# Designing a nanobody against a bacterial ChrR-like cupin

The target is a bacterial ChrR-like cupin domain-containing protein.

Target sequence: MSDSQSESRPRVSYVHAGEKPFVDVKAQMQGDRRISVWLKMMNLTPERAFFHTRYDPGLVLQRHSHHSHHYVFVIRGDVRFDGEHCRAGSLIELPEGASFGPIVVGESGAETIEVYFGDCRPIPADLQEWEAIKQERGITELPNPELDVPDWFGERTD

Starting nanobody, numbered sequentially along the chain: EVQLQESGGGLVQAGGSLRLSCAASGRISDDYRMGWFRQAPGKEREFVAEITLISGNTYYADSVKGRFTISRDNAKNTVYLQMNSLKPEDTAVYYCAALGSWFLLKDYWGQGTQVTVSS

All structures and binding outcomes described here are computed rather than measured.

## 1. Position 101

The first mutant changes S to N at position 101, in CDR3, and is predicted to bind worse than the starting design. The serine's backbone hydrogen-bonds to target Q62. With asparagine the complex cannot be modelled reliably, so contacts offer no explanation. The starting design remains the incumbent.

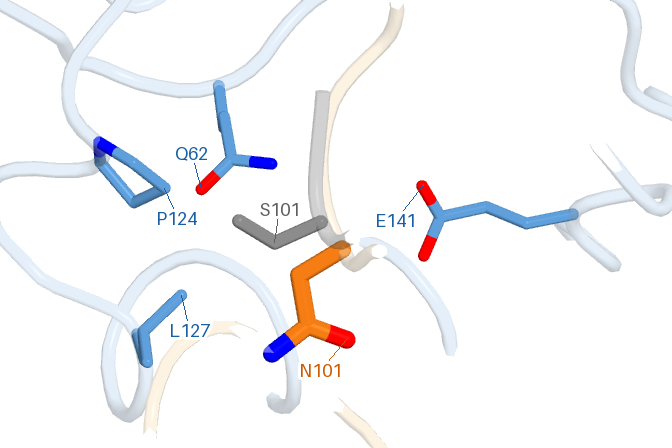
S to N at position 101 near target Q62, P124, L127 and E141, with the old side chain gray, the new one orange and target residues blue. Only one of the repeated predictions is pictured each time, with dashes for its possible hydrogen bonds; the description keeps to bonds found in a majority of the models.

## 2. Position 102

Changing W to L at position 102, in CDR3, increases predicted affinity. Leucine keeps tryptophan's contacts with target Q62, H64 and P122 and its backbone hydrogen bond to N144, and adds P124. A smaller aliphatic group may fit these prolines more comfortably. Although binder K106 loses a backbone hydrogen bond to target G154 and a salt bridge with E155, this mutant becomes the incumbent.

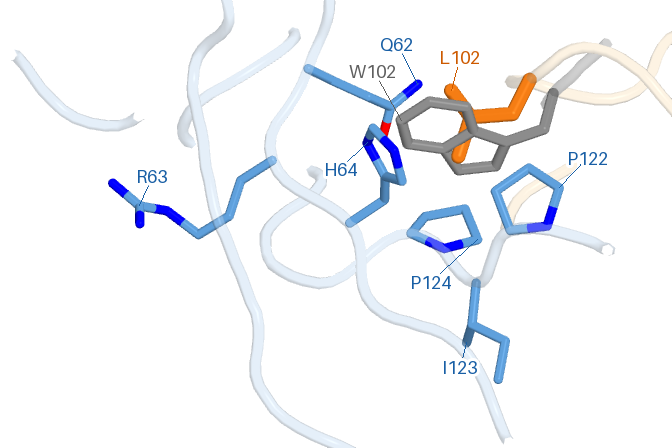
W to L at position 102, with target Q62, H64, P122 and P124.

## 3. Position 105

With L to V at position 105, also in CDR3, the nanobody is predicted to bind better. Leucine rests against target R156, whereas valine only grazes N144, and binder S101 loses its backbone hydrogen bond to target Q62. These contacts do not explain the gain, though a compact side chain may suit the loop's shape. Valine is carried forward.

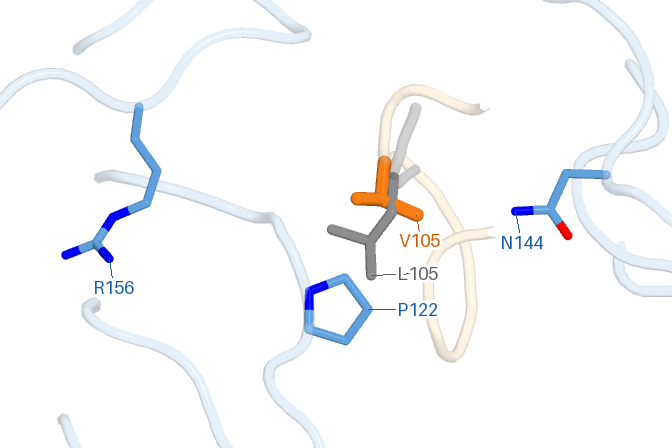
L to V at position 105, with target P122, N144 and R156.

## 4. Positions 52 and 105

This mutant combines T to Y at position 52, in CDR2, with V to H at position 105, and predicted affinity decreases sharply. Tyrosine retains threonine's contact with target E131 and adds a hydrogen bond to K134, while histidine bonds to the backbone of target P122. The cost of accommodating larger side chains may outweigh the new bonds, but neither mutation can be blamed individually. Both are discarded.

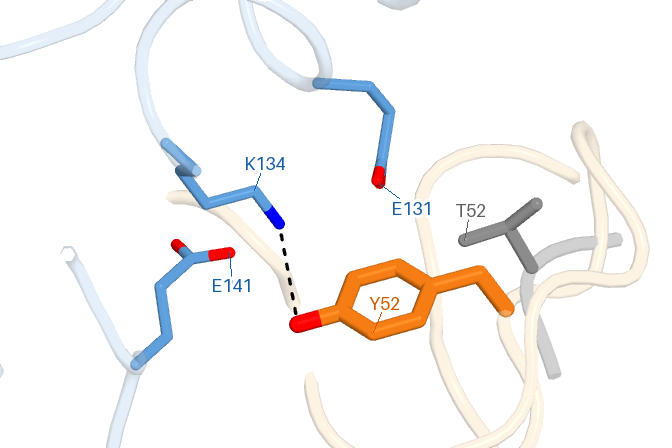
T to Y at position 52, with target E131, K134 and E141.

## 5. Positions 99 and 101

Pairing L to W at position 99 with S to N at position 101 gives a mutant predicted to bind much worse. In the incumbent's CDR3, L99 lies against target P143 and S101 hydrogen-bonds to target Q62. The mutant has no dependable binding geometry. Tryptophan might crowd the proline, but asparagine alone was already unfavorable in the starting design. The incumbent stands.

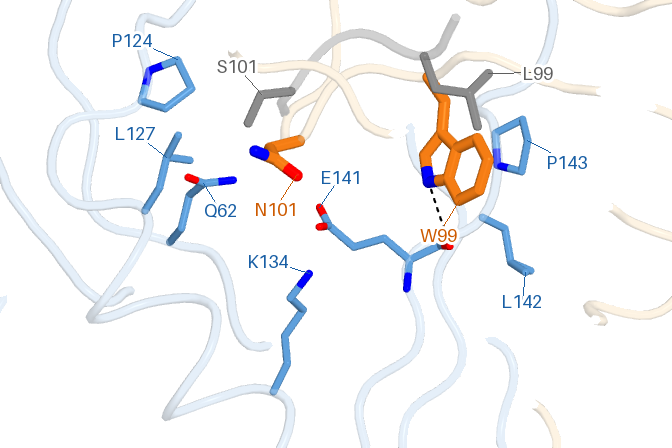
L to W at position 99 and S to N at position 101, with target Q62, E141 and P143.

## 6. Position 33

R to N at position 33, in CDR1, causes a large decrease in predicted affinity. Arginine lies along target E141 and hydrogen-bonds to the backbone of L142; asparagine merely brushes E131, K134 and E141. Binder L104 also loses contact with target F51. The short, neutral amide probably lacks the reach and charge that this acidic patch favors, and arginine stays.

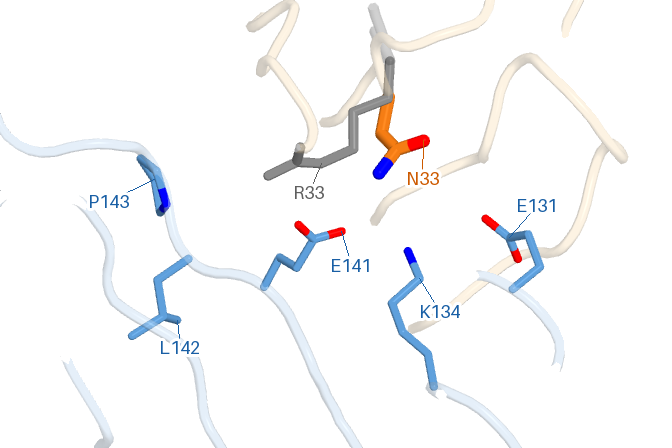
R to N at position 33, with target E131, K134, E141 and L142.

## 7. Position 104

The mutant carrying L to T at position 104, in CDR3, is predicted to bind worse. Leucine sits in a hydrophobic pocket formed by target L39, F51, P122 and F153, of which threonine reaches only P122 and F153. Binder L102 also exchanges target H64 for I123. A smaller, more polar side chain appears to leave the pocket underfilled, so leucine is retained.

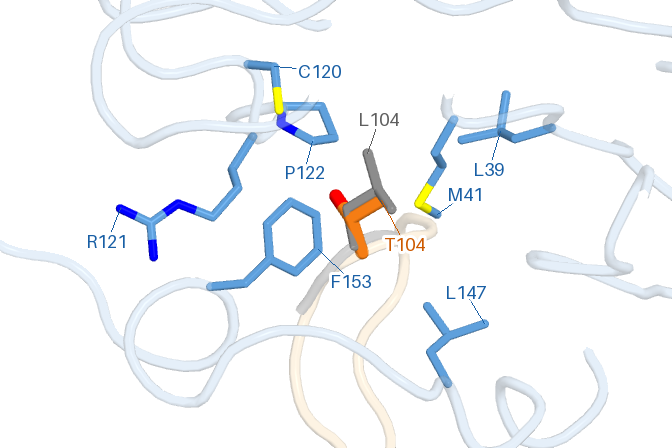
L to T at position 104, with target L39, P122 and F153.

## 8. Position 54

Predicted affinity increases on changing I to F at position 54, in CDR2. Isoleucine contacts L127 on a target helix, while phenylalanine covers both L127 and Q128, and neighboring binder S55 now meets target E131. The broad aromatic ring plausibly buries more of the helix surface. This mutant is the new incumbent.

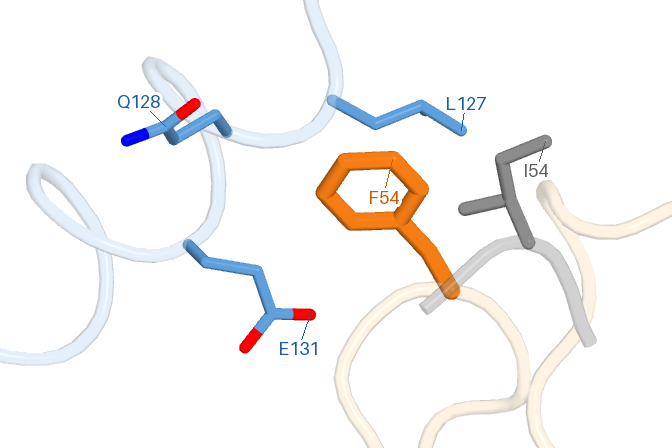
I to F at position 54, with target L127, Q128 and E131.

## 9. Positions 33 and 52

When R to G at position 33 accompanies T to I at position 52, the nanobody is predicted to bind far worse. The incumbent's R33 forms a salt bridge with target E141 and hydrogen bonds to the backbone of E141 and L142, while its T52 touches target E131. The mutant cannot be placed with confidence. Losing arginine is a likely cause, given mutant 6, although isoleucine may contribute. Neither mutation is kept.

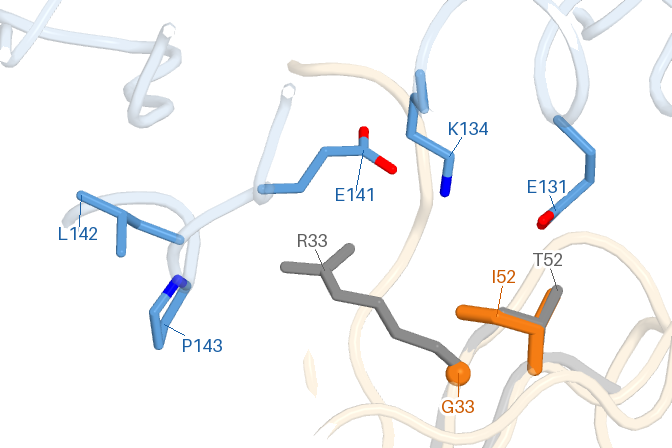
R to G at position 33 and T to I at position 52, with target E131, E141 and L142.

## 10. Position 101

Applied to the present incumbent, S to N at position 101 decreases predicted affinity. Serine bonds to target K26 and Q62 through its backbone and to Q62 through its hydroxyl. Asparagine keeps only the backbone bond to Q62, adding a bond to target W130, and binder R33 loses its bond to target L142. In this setting the longer side chain seems to disrupt more than it supplies, and serine remains.

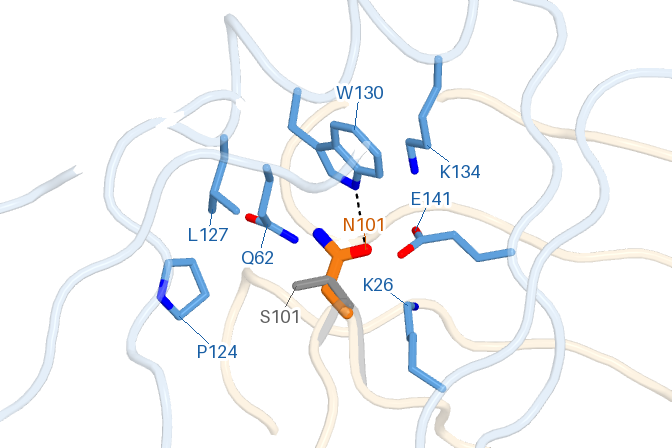
S to N at position 101, with target K26, Q62 and W130.

## 11. Position 104

L to T at position 104, now alongside binder F54, is predicted to bind much worse. Leucine's contacts with target L39, F51, P122 and F153 give way to no persistent contact at all, and the nanobody docks differently. Together with mutant 7, this suggests that leucine in the pocket helps hold the whole binder in place. The incumbent is unchanged.

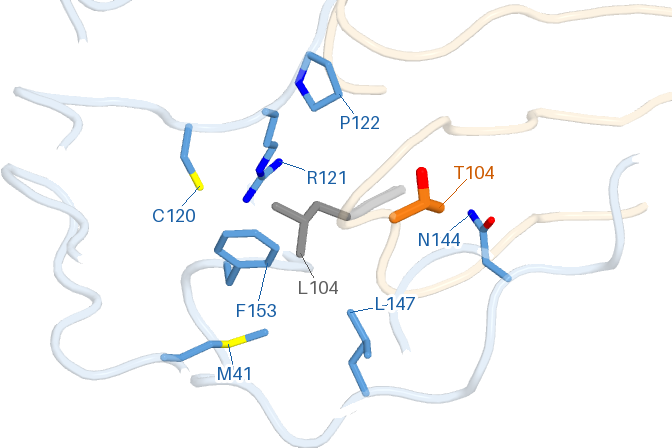
L to T at position 104, with target M41, P122, L147 and F153.

## 12. Positions 100 and 107

Two CDR3 mutations, G to A at position 100 and D to N at position 107, together increase predicted affinity. Glycine scarcely meets target N144, whereas alanine forms a backbone hydrogen bond to it. Asparagine preserves aspartate's bond to the N144 backbone. Binder S101 gains bonds to target W130 and E141, while binder R33 and N57 lose bonds to the target's E141 backbone and E131, respectively.

Alanine may stiffen the loop, and asparagine removes a negative charge near target E146, but their contributions cannot be separated. Both enter the incumbent.

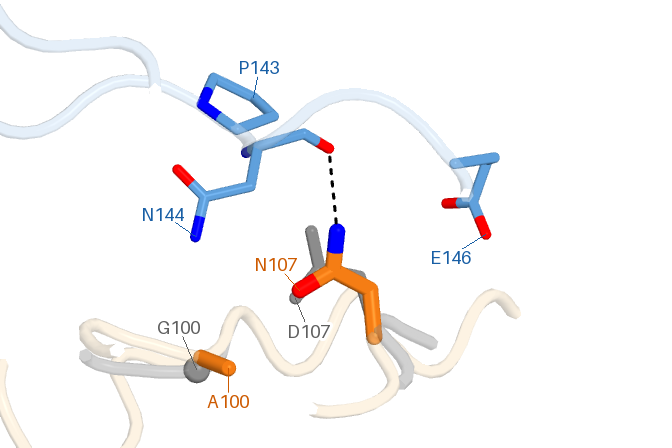
G to A at position 100 and D to N at position 107, with target P143, N144 and E146.

## 13. Positions 101 and 103

The mutant with S to N at position 101 and F to Q at position 103, both in CDR3, is predicted to bind better. Serine bonds to target K26, Q62, W130 and E141. Asparagine instead bonds to K26, Q28 and Q62 through its side chain and to K26 and N144 through its backbone, while resting against W130 and E141. Phenylalanine's contacts with target V25, K26, V37 and L39 shrink to V25 alone with glutamine. Elsewhere, binder V2 gains a hydrogen bond to target E155, and binder S29 and D31 engage target R156.

Since asparagine alone was unfavorable in earlier designs, its polar network may depend on Q103 or the mutations at 100 and 107. The pair is carried forward.

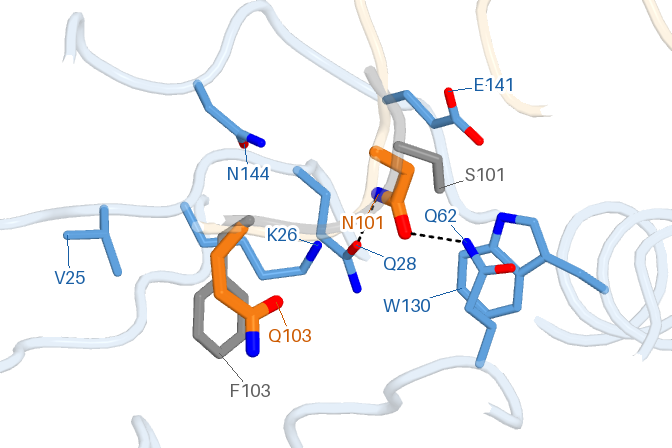
S to N at position 101 and F to Q at position 103, with target V25, K26, Q28, Q62 and N144.

## 14. Positions 101 and 104

Predicted affinity decreases steeply with N to S at position 101 and L to F at position 104. Serine bonds to target K26, Q62, W130 and E141 but lacks asparagine's bonds to Q28 and N144. Phenylalanine keeps leucine's contacts with target L39, F51 and P122, adding M41, C120, R121, L147 and F153. However, binder V2, S29 and A100 lose their hydrogen bonds to the target. The ring may displace the loop, or the loss of asparagine may be responsible. Both mutations are dropped.

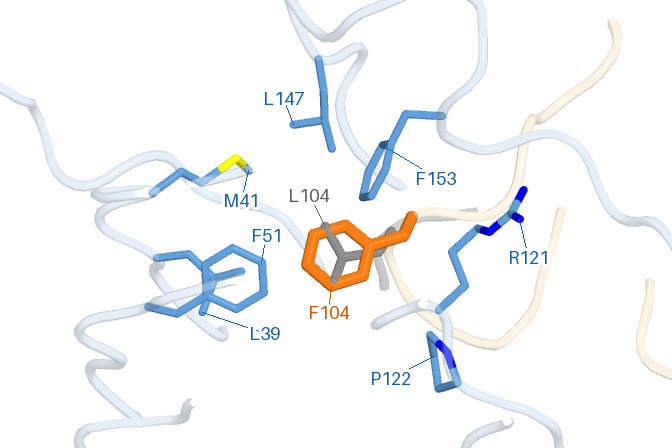
L to F at position 104, with target L39, M41, F51, P122 and F153.

## 15. Position 106

After K to H at position 106, in CDR3, the nanobody is predicted to bind far worse. Lysine lies against target G154, while the histidine mutant yields no trustworthy model of the complex. A flexible, positive side chain may suit the vicinity of acidic target E155, although the contacts do not establish this. Lysine is retained.

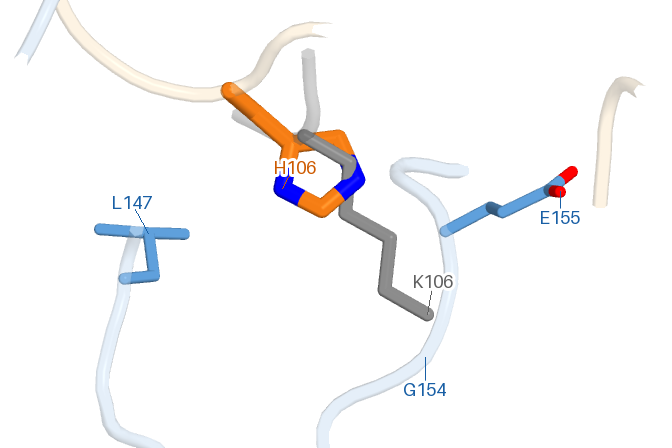
K to H at position 106, overlaid on the incumbent's pose, with target L147, G154 and E155.

## The final design and the target's preferences

Mutant 13 is the best design overall. It has a confidently modelled interface and is predicted to bind far better than the starting nanobody, from which it differs by F54, A100, N101, L102, Q103, V105 and N107.

Final sequence: EVQLQESGGGLVQAGGSLRLSCAASGRISDDYRMGWFRQAPGKEREFVAEITLFSGNTYYADSVKGRFTISRDNAKNTVYLQMNSLKPEDTAVYYCAALANLQLVKNYWGQGTQVTVSS

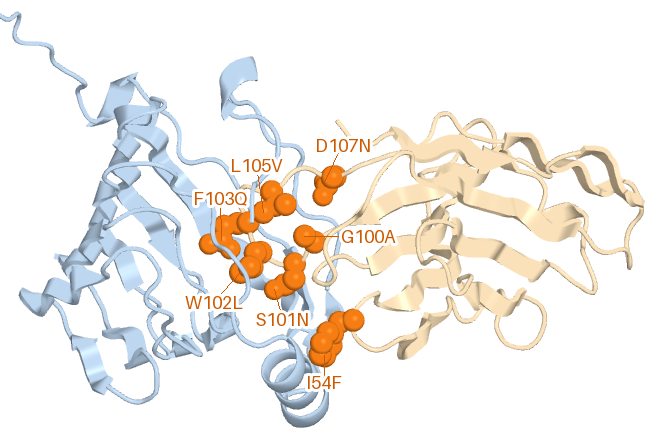
The final complex, with the target pale blue, the binder pale orange and the mutated side chains as orange spheres.

The predictions favor an interface centered on CDR3, with medium-sized hydrophobic side chains at key positions: binder L102 against target H64, P122 and P124, L104 against L39, F51 and P122, and L99 against P143. Outside that loop, they favor a long, positive side chain at binder position 33 for target E141, and an aromatic ring at 54 over target L127 and Q128. Compact valine suits binder position 105, and lysine is preferred to histidine at 106.

Polar preferences depend on context. Binder A100 and N107 are favored as a pair, both bonding to target N144, and N101 is favored only in the design that also carries them and Q103. The predictions argue against shortening binder R33 or placing small, polar threonine at 104. Added bulk at 52, 99, 104 or 105 also warrants caution, although each enlargement was tested only alongside another mutation: extra contacts alone do not ensure higher predicted affinity.